A methionine on the phosphocarrier protein HPr sits among the side chains of a 93-residue minibinder, which meets this target with two helices and the loop between them.

Target sequence: MSAAIQHCVVVVKNPEGLHMRPADKLVRTAASFQCQIELERAGQVADCRSILSLLTLAATQGSELILRAQGPDADQAVQAISHLFESQFDEPSAAPG

Starting binder: SSKDYDVDVDLDKKGILRMRVRKKKTGKEIRIKVDLSDKDDLKMKVKTRGVPINKELKEFLDILMANLKGGYINVDILKKFARELGEAELNNN

That methionine is M20. Nearby, the target offers a largely nonpolar patch at L52, L55 and T56, along with the charges of R21, D24 and R28. Each variant below makes one or more swaps in the running best, which is initially the starting binder. All structures and effects come from computation, with outcomes judged by interface scores and none measured in an experiment.

## Variant 1: L64->E

Binder L64, in the first helix, only grazes target M20. Swapping it for glutamate is predicted to diminish binding sharply. The variant cannot be placed reliably on the target, perhaps because a charge is costly in these nonpolar surroundings.

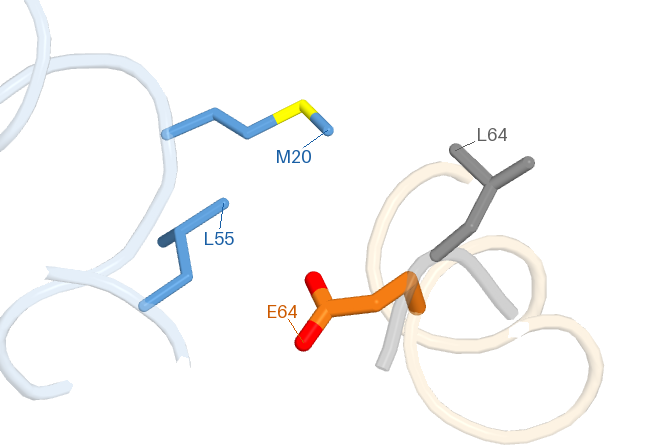
L64->E laid onto the earlier pose, with the old side chain gray, the new one orange and target M20 and L55 blue. Throughout, dashed lines are the polar contacts of just the one model drawn; the text goes by what most predictions agree on, which may be fewer bonds.

## Variant 2: E59->F/I73->F/I77->Y

Binder E59 in the first helix and I73 in the loop have no lasting target contact, while I77 in the second helix lies against target M20 and D24. Computed binding goes up greatly, making this the running best.

F59 now rests on target T56, F73 brushes M20, and Y77 adds R21, which binder Y72 stops touching. Broader aromatic coverage may explain the gain, but no single swap can take the credit.

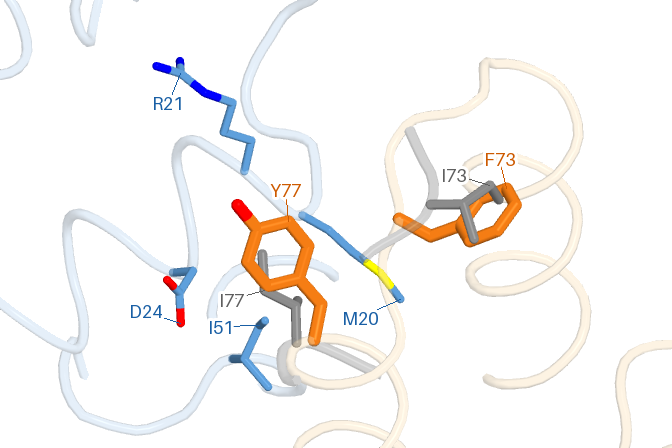
I77->Y and I73->F beside target M20, R21 and D24.

## Variant 3: E84->D

Binder E84, in the second helix, hydrogen-bonds to target S50 and the backbone of I51 and L52. Shortening it to aspartate is predicted to boost binding, and the swap is carried forward. The contacts stay the same, so they do not explain the gain. Possibly the shorter acid gives up less flexibility to make them.

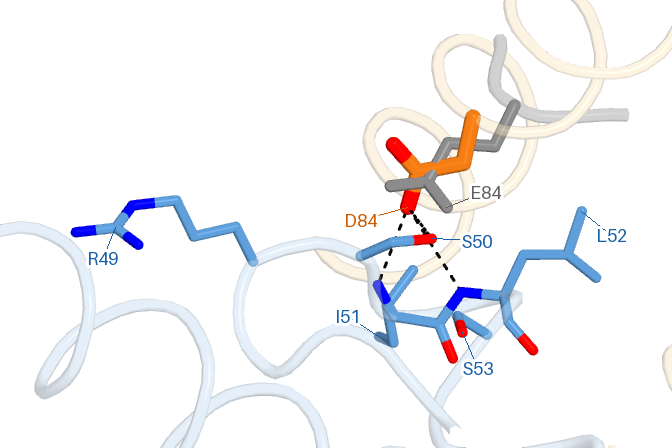
E84->D with target S50, I51 and L52.

## Variant 4: F59->Y/F73->V/K80->Q

Binder F59 rests on target T56, F73 brushes M20, and K80 in the second helix forms a salt bridge with D24, close to the like charge of R28. The predicted effect is strongly negative.

Y59 adds a hydrogen bond to the target's T56 backbone, but V73 loses M20, Q80 trades the salt bridge for contact with I51, and binder Y72 stops leaning on E16. The lost charge pair is a plausible cause, though it is not isolated.

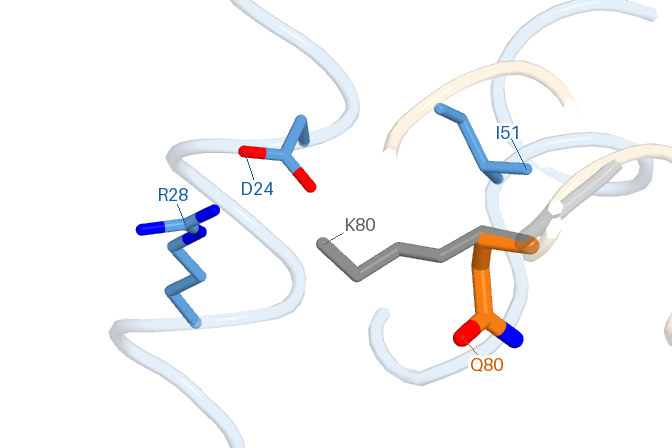
K80->Q among target D24, R28 and I51.

## Variant 5: L85->K

In the binder's second helix, L85 makes only glancing contact with target L52. With lysine there, the design is far inferior by the score and has no dependable pose. Even a peripheral leucine may help maintain a nonpolar environment that a charge disturbs.

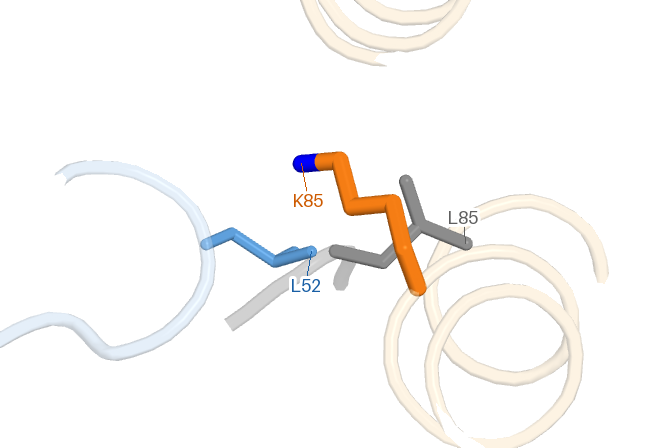
L85->K next to target L52.

## Variant 6: Y72->F/Y77->F/R83->E

In the running best, loop residue Y72 hydrogen-bonds to target E16 and lies against E16 and H19. Binder Y77 covers target M20, R21 and D24, while binder R83 has no regular partner. Computed binding goes down steeply.

The pose becomes uncertain. Removing the tyrosine hydroxyls, one of which bonds to E16, could be responsible, as could reversing the charge at 83.

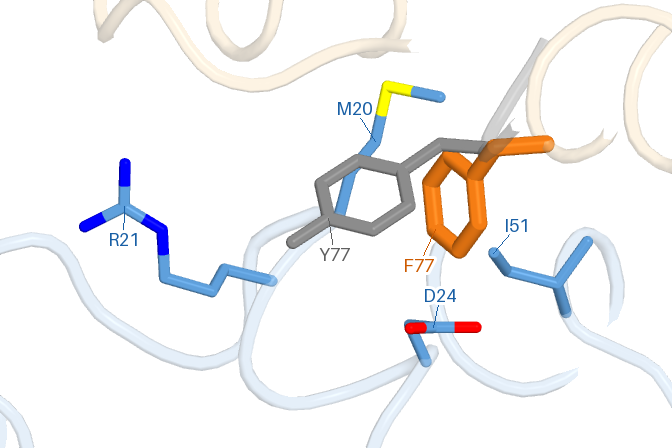
Y77->F with target M20, R21 and D24.

## Variant 7: D84->G

Binder D84 holds target S50 and the I51 and L52 backbone through hydrogen bonds. Glycine is predicted to diminish binding greatly. G84 merely skims L52, and a new contact between binder K80 and target I51 does not compensate. The acid probably matters because backbone NH groups exposed at the start of a helix are natural partners for a carboxylate.

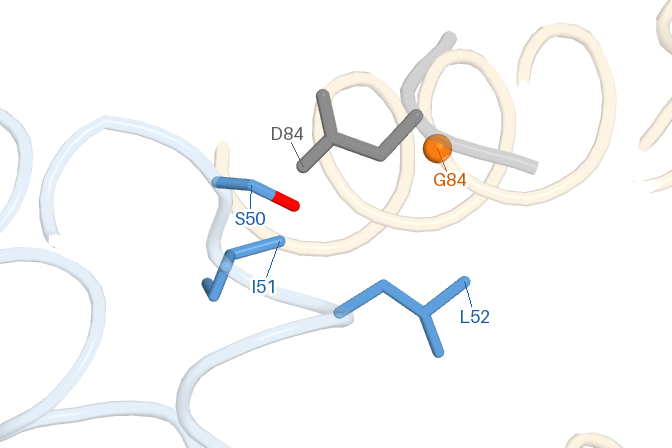
D84->G facing target S50, I51 and L52.

## Variant 8: L78->E/D84->W/A88->E

Along the binder's second helix, L78 touches target M20, D84 bonds to the S50 site, and A88 just reaches L52. The variant is far inferior by the score, and its placement is unresolved. Tryptophan cannot reproduce the aspartate's bonds, and the new acids replace residues near nonpolar side chains, so any of these swaps could hurt.

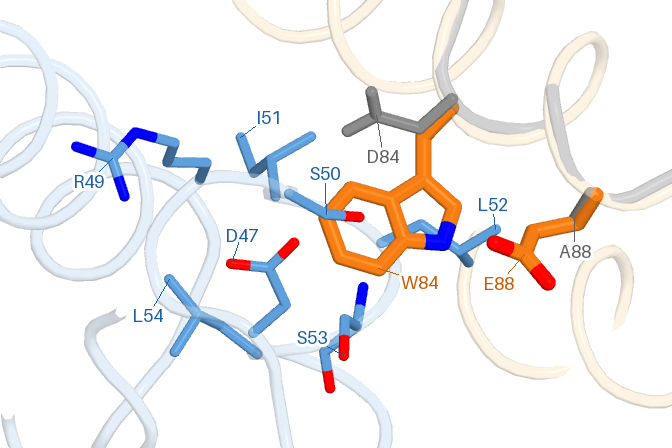
D84->W and A88->E laid onto the earlier pose, near target S50, I51 and L52.

## Variant 9: F60->D/I63->Q/Y72->A

From the binder's first helix, F60 covers target L52 and T56, and I63 covers L55 and T56. Binder Y72 engages target E16 and H19. The swaps have a large negative predicted effect, and no convincing pose emerges. Polar groups probably suit the leucine patch poorly, while alanine removes both ring and hydroxyl from 72.

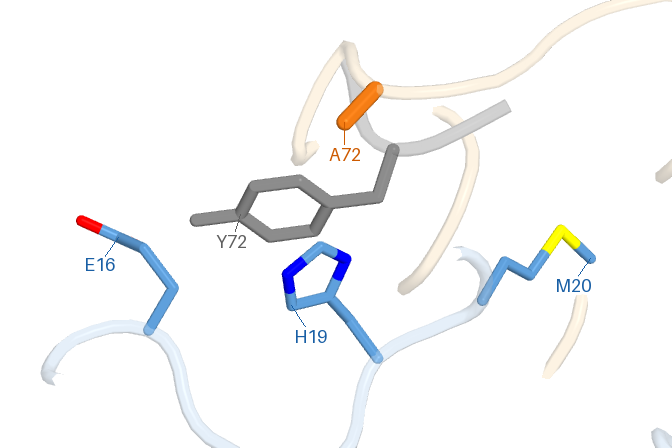
Y72->A laid onto the earlier pose, with target E16, H19 and M20.

## Variant 10: N67->F

Binder N67, in the first helix, nestles against target M20 and hydrogen-bonds to its backbone. With phenylalanine, computed binding goes down sharply. The complex cannot be modelled with confidence, but the ring has no way to supply that bond and may also be too bulky.

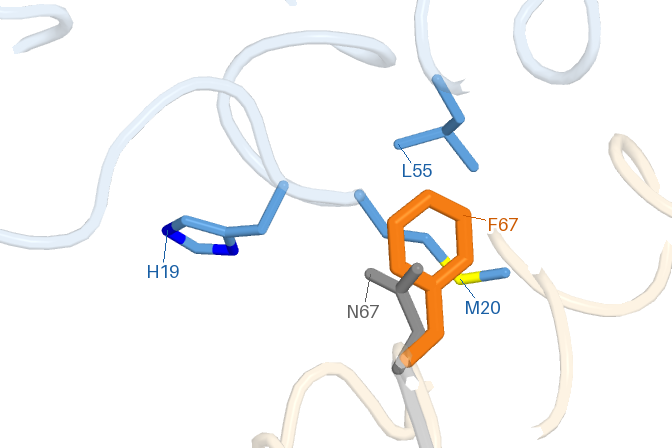
N67->F laid onto the earlier pose, beside target H19, M20 and L55.

## Variant 11: F60->S/L78->F/F81->S

Binder F60 lies over target L52 and T56, L78 meets M20, and F81 in the second helix spans M20, L52 and L55. This combination is predicted to diminish binding severely, leaving no trustworthy pose. The serines probably hollow out the nonpolar center, and the ring at 78 cannot be judged separately.

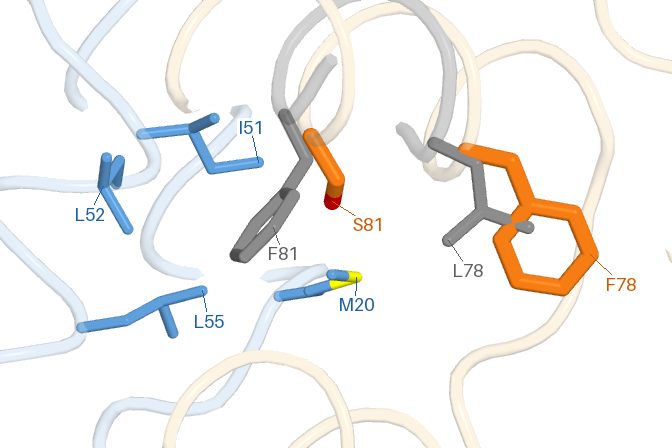
F81->S and L78->F laid onto the earlier pose, with target M20, L52 and L55.

## Variant 12: I63->Y/D84->V/L85->W

Binder I63 sits against target L55 and T56, D84 bonds to the S50 site, and L85 grazes L52. By the score, the result is far inferior, and its contacts cannot be read reliably. Losing the carboxylate may be enough, as glycine suggests, though the large rings could also crowd the interface.

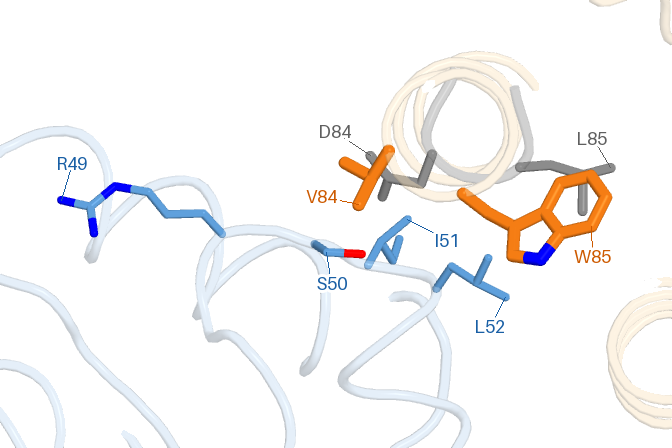
D84->V and L85->W laid onto the earlier pose, near target S50, I51 and L52.

## Variant 13: F73->Y/Y77->I/R83->P

Binder F73 lightly touches target M20, Y77 covers M20, R21 and D24, and R83 in the second helix has no steady partner. The variant is superior by the score and becomes the running best.

The backbones of binder Y73 and G71 now hydrogen-bond to target R21, while the restored I77 reaches the same residues as tyrosine. The loop may sit more favorably, but the swaps' contributions are inseparable, and P83 makes no lasting contact.

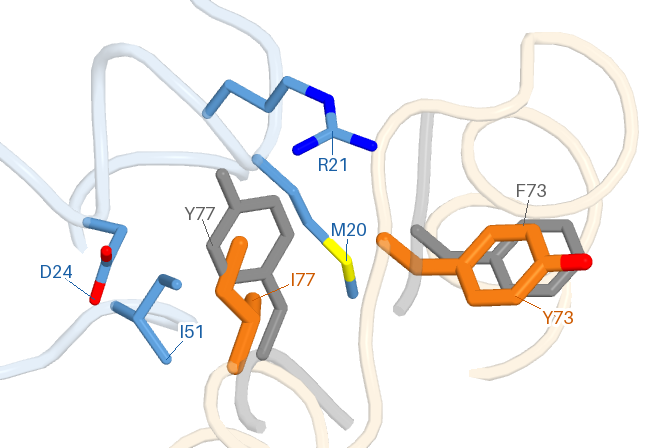
Y77->I and F73->Y beside target M20, R21 and D24.

## Variant 14: I77->A/K80->Y/F81->L

Binder I77 touches target M20, R21 and D24, K80 pairs with D24, and F81 spans M20, L52 and L55. Computed binding goes down a long way, with no settled pose. Smaller side chains at 77 and 81 probably leave M20 less covered, and tyrosine cannot replace the salt bridge.

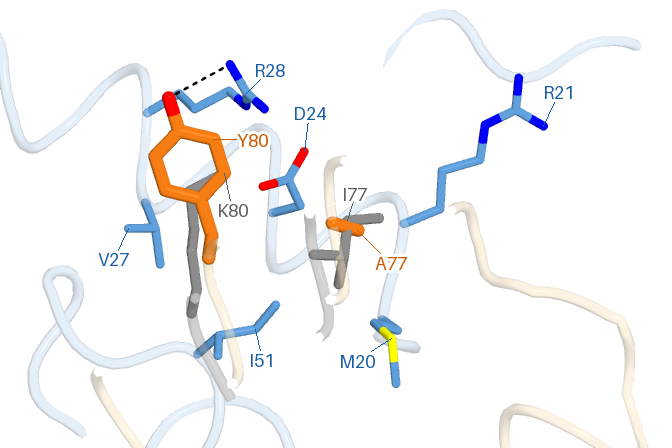
I77->A and K80->Y with target M20, R21, D24 and R28.

## Variant 15: L42->P/F60->L/N67->Q

Binder L42 lies in another loop, without persistent target contact. F60 covers target L52 and T56, and N67 bonds to the M20 backbone. The predicted effect is heavily negative, and the binder's position is unclear. Proline might distort the fold, leucine might cover less surface, or glutamine might shift the hydrogen bond.

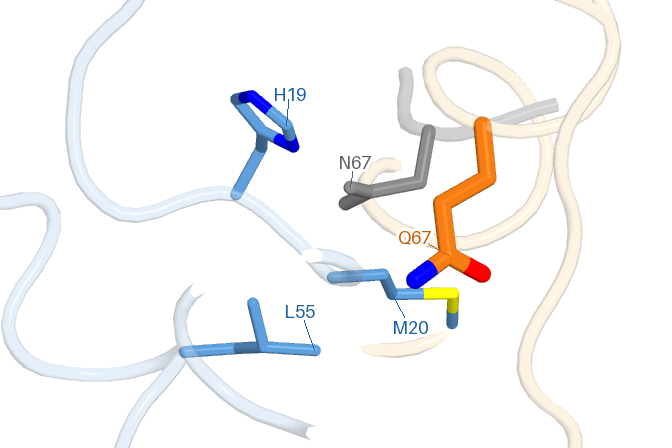
N67->Q laid onto the earlier pose, with target H19, M20 and L55.

## Variant 16: F81->M

The ring of binder F81 bridges target M20, L52 and L55. Methionine in its place is predicted to diminish binding greatly. M81 keeps M20 and L52 but loses L55, while binder L85 settles against L52. A flexible chain apparently fills this space less well than a broad ring, although both are nonpolar.

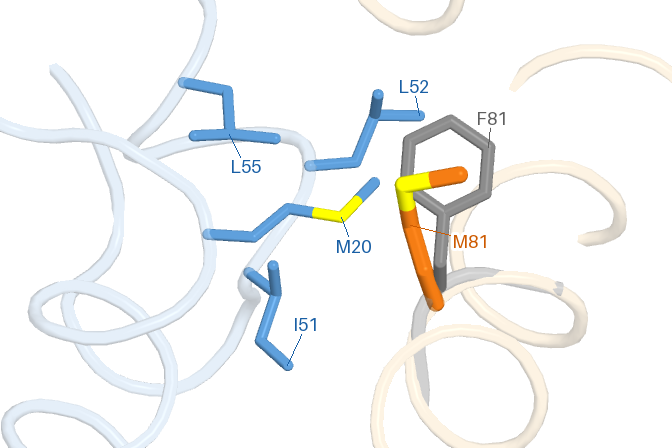
F81->M among target M20, L52 and L55.

## Variant 17: N67->Q

Binder N67, which touches target M20 and bonds to its backbone, now changes alone. Computed binding is essentially unchanged, so the running best keeps asparagine. Q67 preserves the bond and also reaches target H19 and L55, without evident benefit. This suggests that the loss in variant 15 involves L42->P, F60->L or both.

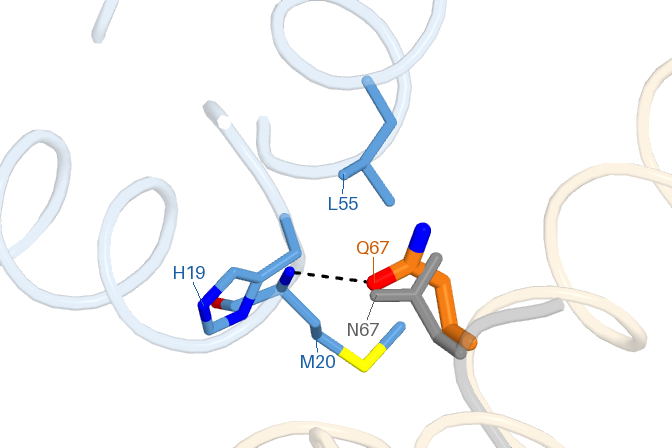
N67->Q beside target H19, M20 and L55.

## What the predictions favor

The overall best is variant 13, far superior to the start by the score and with a confidently modelled interface. It carries E59->F/I73->Y/R83->P/E84->D.

Final binder: SSKDYDVDVDLDKKGILRMRVRKKKTGKEIRIKVDLSDKDDLKMKVKTRGVPINKELKFFLDILMANLKGGYYNVDILKKFAPDLGEAELNNN

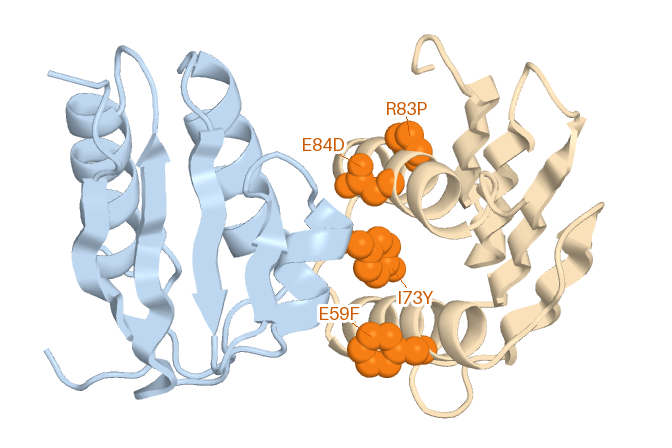
The final complex, with the target pale blue, the binder pale orange and side chains that differ from the start as orange spheres.

The predictions favor a nonpolar face over target M20, L52, L55 and T56, supplied by binder F59, F60, I63, I77, L78 and F81. The case for a ring at 81 is clearest, since the others change only in combinations.

Around that face, they favor well-matched polar groups: an acid at binder 84, preferably aspartate, for target S50 and the adjoining backbone, and asparagine or glutamine at 67 for the M20 backbone. With less direct support, they favor keeping binder K80 opposite target D24, Y72 opposite E16, and the loop backbone within reach of R21.

The swaps to avoid, on this computed evidence, are those that bring charge to the nonpolar edge at binder 64 or 85, put a bulky ring at 67, take the ring from 81 or remove the acid from 84.